User: How does this starting minibinder sit on its target, the Clp protease adaptor ClpS from Phycisphaerae?

Target: MSQATQTAPETATETVVAPKPMRAGPMGPWAVIVHNDNINTFDFVIRCLREIARLEMNMAVTKTNEIHHEGASQVTHTHREHAELICERLQGRGLTVTVEPA

Starting design: SEEIKKLVKKLKKLMKKAAKNFEDSSNNPKSRKKILKEMEEVVKQVPDSEDLKELKKQALIYIDLLKINPDYKRN

Backbone model:
């Protein structure tokens, strides 16, 4: 079974990949920032930070309190791809999360 | 003093109970209320000394989160 051999002319590799808005290099520190919301319980946020961001309990409690009182907290920082993965997993749990150069 | 050492030990035990409460998906409101009441009583008795400052700060953070309704809805 042959698919259509007419492929779109698309080997412009330099311009095909959407530019990643990376200020720091991929190995530089990237911050994972969790923002306050009125949906998730603090207990749920603590468990997500422990499970996904791998924080010890005292730090998870501290960061959760900071999210509540300050509106957001940098819960961890790491290299770019890892920070993006943590962000995606936390977002998948329903948290409001961003990543930015630290 | 031995009285202060007993308070510190009790406070640390209560913080462990609070941590377990935070991670327990069954989330027992009666247990949470009891932990909160006991922790507030103990932390008031811990002196404001340099060597206890960080412990007391951490306990107050736990107290703050224990006070909040488990459903976390600002009405």
């Amino acid at each position: 079974m042959s698919q259509a051999t007419q492929t779109a002319p698309e080997t412009a590799t330099e311009t095909v990949v959407a530019p990643k808005p990376m200020r720091a290099g991929p190995m530089g520190p990237w911050a994972v920032i969790v923002h306050n919301d009125n949906i998730n319980t603090f207990d749920f946020v603590i468990r997500c930070l422990r499970e996904i961001a791998r924080l010890e309990m005292n730090m998870a409690v501290t960061k959760t309190n900071e999210i509540h009182h300050e509106g957001a907290s940098q819960v961890t920082h790491t290299h770019r791809e890892h920070a993006e993965l943590i962000c995606e997993r936390l977002q998948g749990r329903g948290l409001t999360v961003t990543v930015e150069p630290a | 003093s031995e009285e202060i050492k007993k308070l510190v030990k009790k406070l640390k035990k209560l913080m462990k109970k609070a941590a377990k409460n935070f991670e327990d998906s069954s989330n027992n409101p009666k247990s949470r209320k009891k932990i909160l009441k006991e922790m507030e009583e103990v932390v008031k008795q811990v002196p404001d000394s340099e060597d206890l400052k960080e412990l007391k700060k951490q306990a107050l953070i736990y107290i703050d989160l224990l006070k909040i309704n488990p459903d976390y809805k600002r009405n």

Expert: The binder's third helix lies along target N58, V61 and N65, with its L65 and I68 against target F42. From the first helix, F22 rests on target I46 and V61, while binder E23 and R32 form salt bridges with target R50 and D43. All structures and binding effects here come from a predictive model, not from measurement.

User: What does F22Y/Y72W do to the binder? Besides its hydrophobic contacts, F22 has a backbone hydrogen bond to target R47, while Y72 grazes target N38 and T41.

Expert: Computed binding goes down sharply. The model finds no reliable placement, so neither change can be singled out.

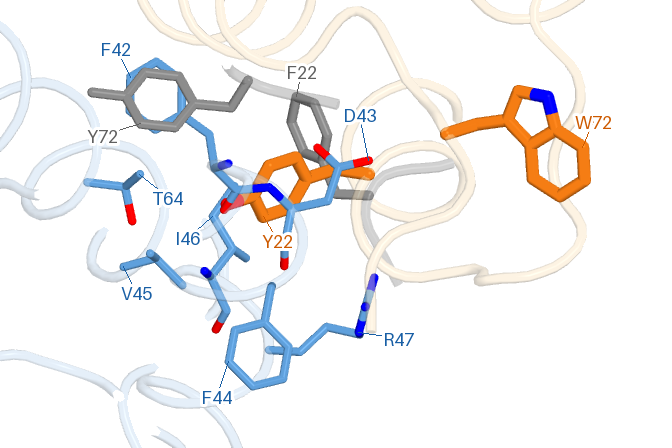
F22Y/Y72W overlaid on the parent's pose near target F42, I46 and R47, with old side chains gray, new ones orange and target residues blue. Each close-up shows one of several predicted models, with close polar atoms joined by dashes; a bond that most other predictions lack is treated as absent in the text.

User: And E23D/Q58Y? E23 touches target M57 as well as R50, and Q58 hydrogen-bonds to target N58 and T62.

Expert: Predicted affinity is far lower. D23 keeps the salt bridge but leaves target M57, and Y58 meets target N58 without either hydrogen bond. Shorter reach and added bulk may both contribute.

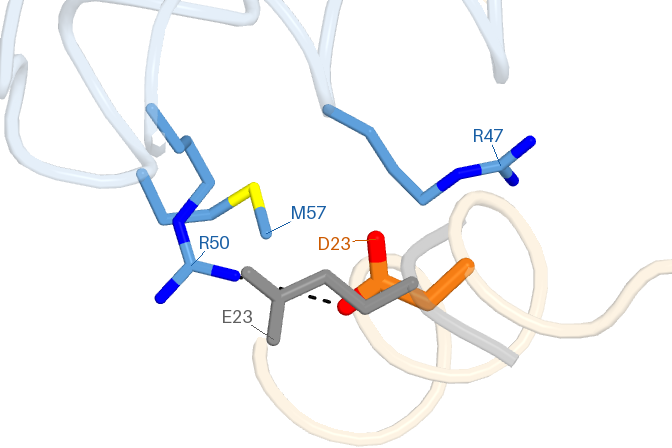
E23D beside target R47, R50 and M57.

User: F22R/Y62T replaces two rings that touch target V61. Y62 also hydrogen-bonds to target N58.

Expert: This mutant is predicted to bind much more weakly, with no dependable pose. Plausibly, arginine suits the hydrophobic patch poorly and threonine is too short.

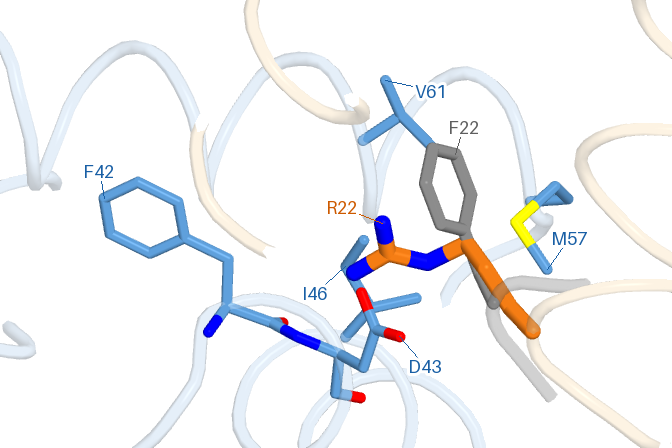
F22R overlaid on the parent's pose near target I46, M57 and V61.

User: What about L65I/R74L? L65 contacts target F42, V61, T64 and N65, while R74 only brushes target N38.

Expert: The pair is expected to enhance affinity, and becomes the parent. I65 sits against target F42, I46 and V61. L74 nestles among target N36, F42 and I67, with backbone hydrogen bonds to target N40 and H68, and binder K73 and N75 gain contacts too. Anchoring the tail probably outweighs the hydrogen bonds binder D64 loses, though I65 may also help.

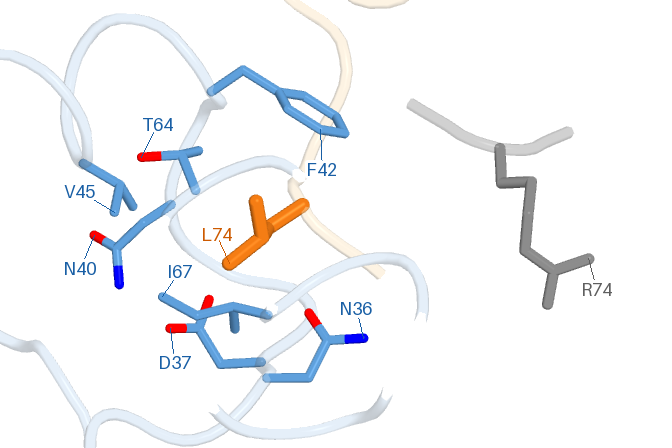
R74L near target N36, F42 and I67, with the earlier binder laid onto the new pose.

User: Y62I/P70S? Y62 still meets target N58 and V61, and P70 lies lightly against target T41 and D43.

Expert: Computed binding drops steeply. S70 sits much as proline does, but I62 loses the hydrogen bond and hardly reaches target V61, making it the likelier cause.

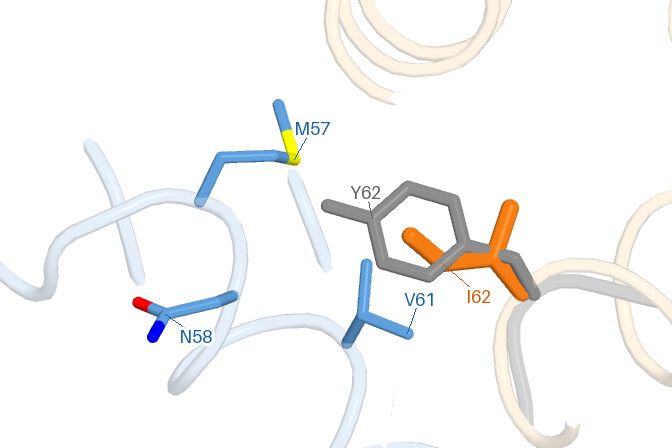
Y62I beside target M57, N58 and V61.

User: P70V/K73N changes that proline along with K73, which rests on target N38 and I39.

Expert: Predicted affinity is lower. Neither new residue holds a lasting contact, and binder L74 loses its hold on target N36, N40 and F42, suggesting a dislodged tail.

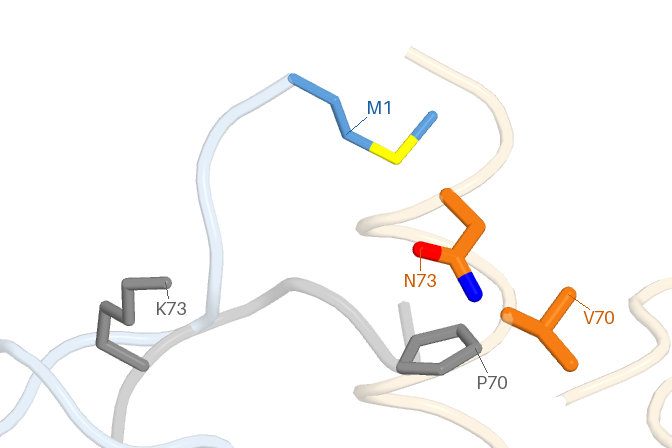
P70V/K73N with target M1, the parent laid onto the mutant's pose.

User: How about E23G/N75H? E23 pairs with target R50, and N75 contacts target N36, D37 and N38, hydrogen-bonding to the first two.

Expert: That is expected to reduce affinity greatly. G23 only skims target R47, and H75 keeps just the backbone bond to target D37. Losses at both ends of the site probably add up.

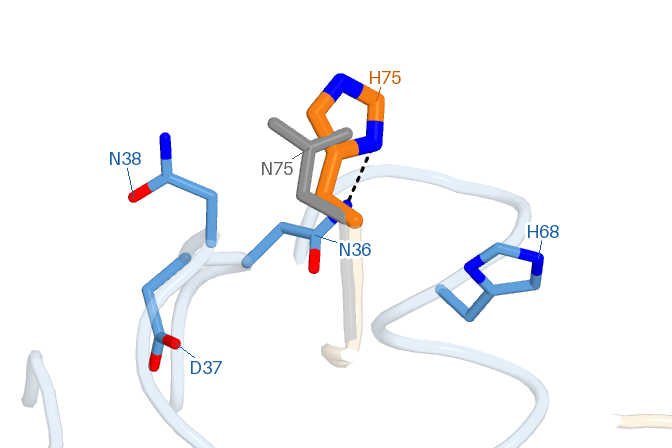
N75H among target N36, D37, N38 and H68.

User: I61V/Y62F trims a carbon from I61, which touches target V61, T62 and N65, and removes the hydroxyl that Y62 offers target N58.

Expert: Computed binding falls a long way. The new valine reaches only target V61. F62 lies against target M57, N58 and V61 but cannot hydrogen-bond. Either loss could matter.

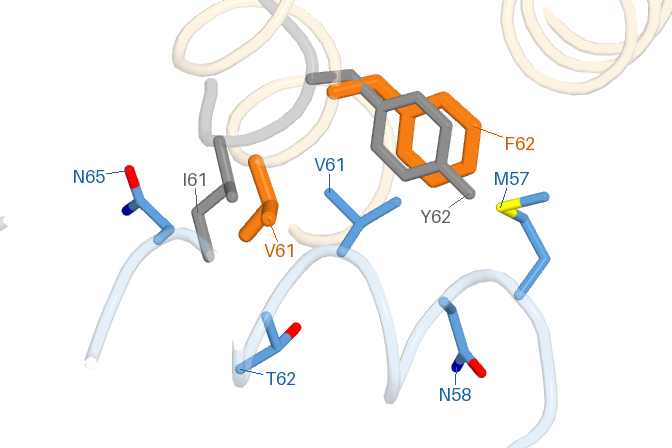
I61V/Y62F beside target M57, N58, V61, T62 and N65.

User: F22V/L74F? F22 now touches target D43, I46 and V61, and L74 sits by target N36, F42 and I67.

Expert: The mutant is predicted to bind far more weakly. V22 stays on target I46 but leaves V61, and F74 has no stable contact. The ring may be too large for leucine's niche.

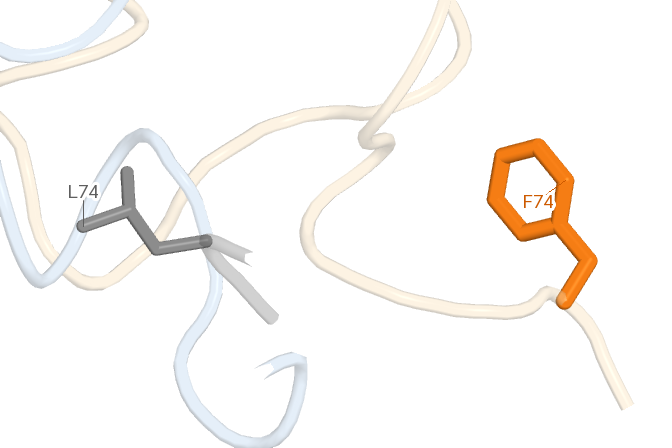
L74F, with the parent laid onto the mutant's pose and no target residue drawn.

User: What happens with R32H/Q58K? R32 pairs with target D43, and Q58 touches target N58 and hydrogen-bonds to T62.

Expert: Predicted affinity is much lower. H32 and K58 make only glancing contact with target D43 and N58, respectively. Histidine is shorter and mostly uncharged, which likely explains the missing salt bridge.

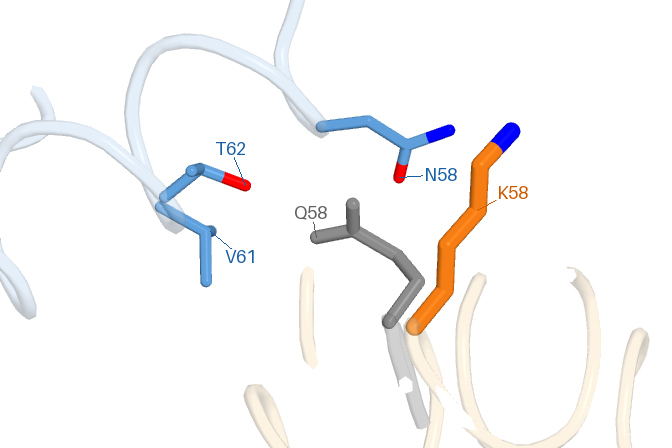
Q58K near target N58, V61 and T62.

User: And Y62F/I65L? Y62 bonds to target N58, while I65 covers target F42, I46 and V61.

Expert: Computed binding goes down heavily. L65 keeps those three partners, while F62 touches target M57 and N58 without the hydrogen bond. That again points to the hydroxyl, though no mutant removes it alone.

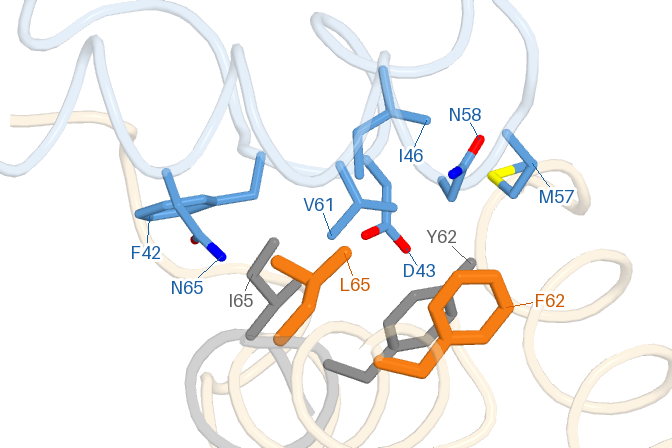
Y62F/I65L beside target F42, I46, N58 and V61.

User: N27H/Q58T? N27 has no regular partner, and Q58 meets target N58 and T62.

Expert: Predicted affinity is about the same, and the parent stays. H27 grazes target D43, and T58 rests on target N58. The hydrogen bond to target T62 is gone, so it seems dispensable.

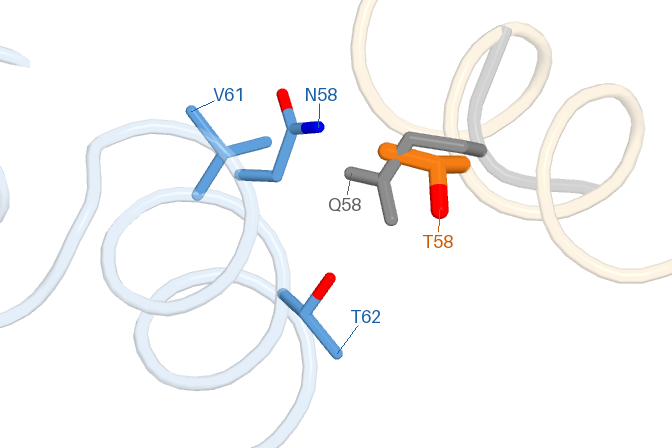
Q58T beside target N58, V61 and T62.

User: What of A19G/I61K? A19 touches target M57, and I61 contacts target V61, T62 and N65.

Expert: This mutant is predicted to bind more tightly and becomes the parent. K61 hydrogen-bonds to target T62 and has a backbone hydrogen bond with target N65. G19 largely leaves target M57, which binder Y62 now touches. Lysine may suit this polar edge, but glycine could share the credit.

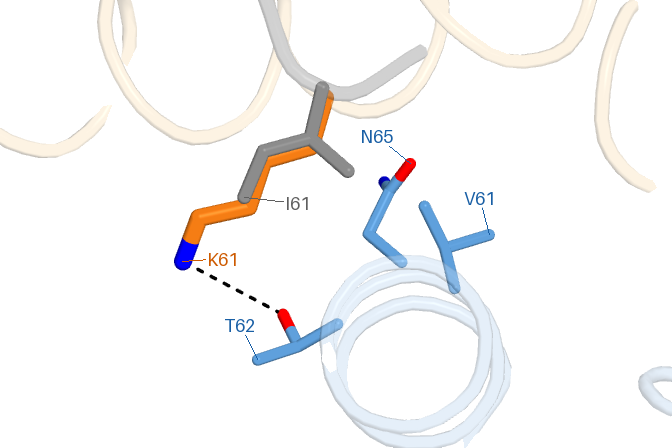
I61K beside target V61, T62 and N65.

User: E23M/M39A? E23 touches target R47 and M57 and pairs with R50, while binder M39 has no persistent target contact.

Expert: These changes are expected to reduce affinity substantially. M23 lies on target I46, R47 and M57 without a salt bridge. Binder F22 loses several contacts, and binder D71 approaches the like-charged target D43. A39 remains off the interface, so it might disturb the binder's own packing.

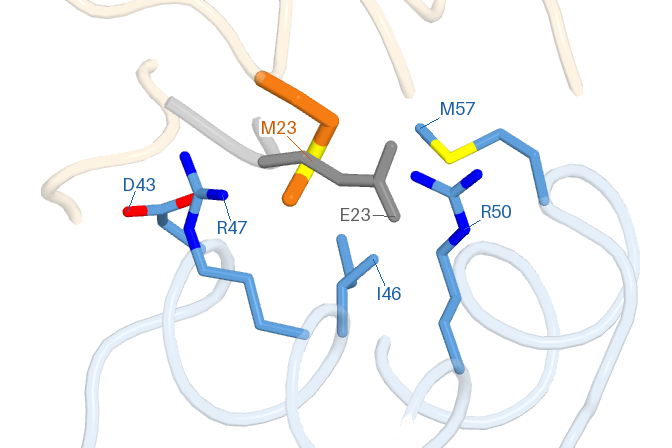
E23M among target I46, R47, R50 and M57.

User: How does R32K/K73N fare? R32 pairs with target D43, and K73 lies on target N38 and I39.

Expert: Computed binding is far lower, and no trustworthy pose emerges. Lysine keeps the charge at 32, but there are no contacts to show which change is responsible.

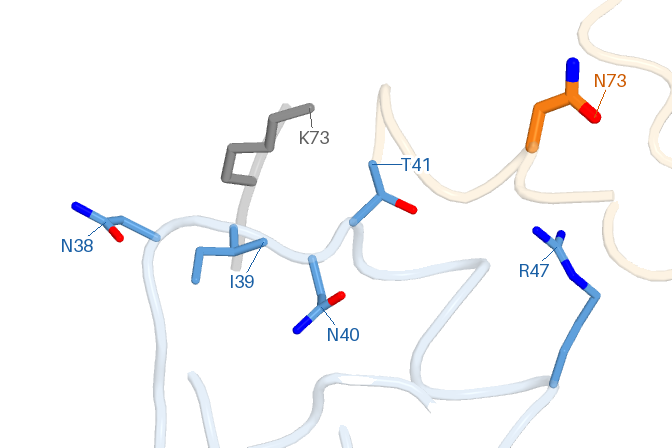
K73N overlaid on the parent's pose near target N38, I39 and N40.

User: And E23M/D64E? E23 has its salt bridge to target R50, and D64 just brushes target N65.

Expert: Predicted affinity is essentially unchanged, so the parent stays. M23 lies along target R47, R50 and M57, and E64 hydrogen-bonds to target H69. Either the salt bridge is replaceable or E64 compensates. This casts suspicion on M39A in the earlier pairing.

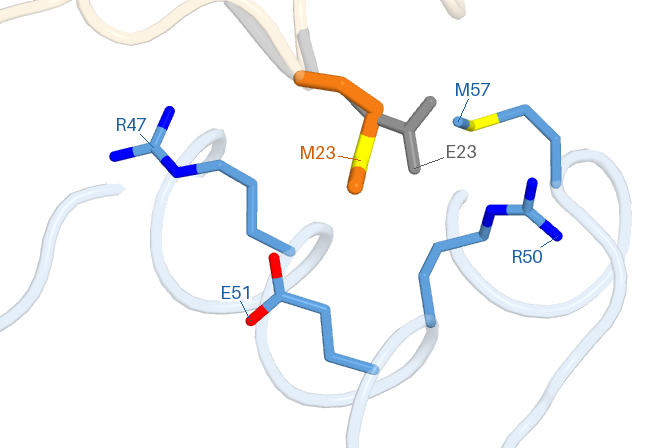
E23M beside target R47, R50 and M57.

User: Which design comes out best?

Expert: The one carrying A19G/I61K/L65I/R74L, predicted to bind far more tightly than the start, with a confidently modelled interface.

Final design: SEEIKKLVKKLKKLMKKAGKNFEDSSNNPKSRKKILKEMEEVVKQVPDSEDLKELKKQALKYIDILKINPDYKLN

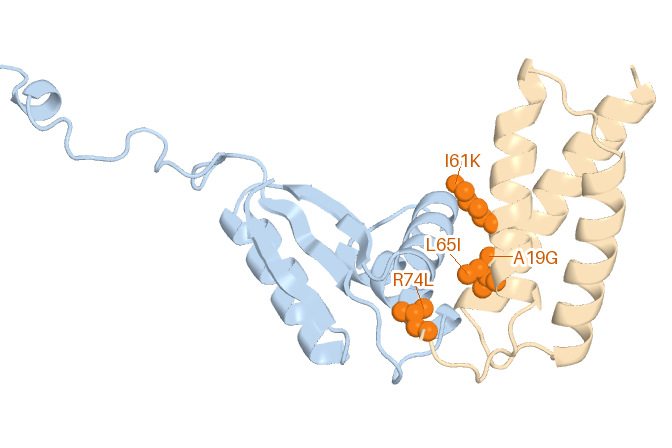
The final complex, with the target pale blue, the binder pale orange and side chains that differ from the start as orange spheres.

User: So what does this target want from a binder?

Expert: Every mutant pairs two changes, so single-position preferences are inferences. The predictions favor covering target F42, I46 and V61 with hydrophobic side chains, phenylalanine at binder 22 and isoleucine at 65. They also favor an anchored tail, with leucine at 74 by target F42 and I67, flanked by K73 and N75 along target N36 to I39.

Around that core, they favor tyrosine at binder 62 bonding to target N58, arginine at 32 pairing with target D43, and lysine at 61 reaching target T62. Binder 23 seems to need a long side chain, glutamate or possibly methionine, and 58 a modest polar one, glutamine or threonine.

They argue against replacing binder F22, R32 or K73, removing the Y62 hydroxyl, shortening 23, putting a ring at 74, or assuming that a residue off the interface, such as binder M39, is free to change.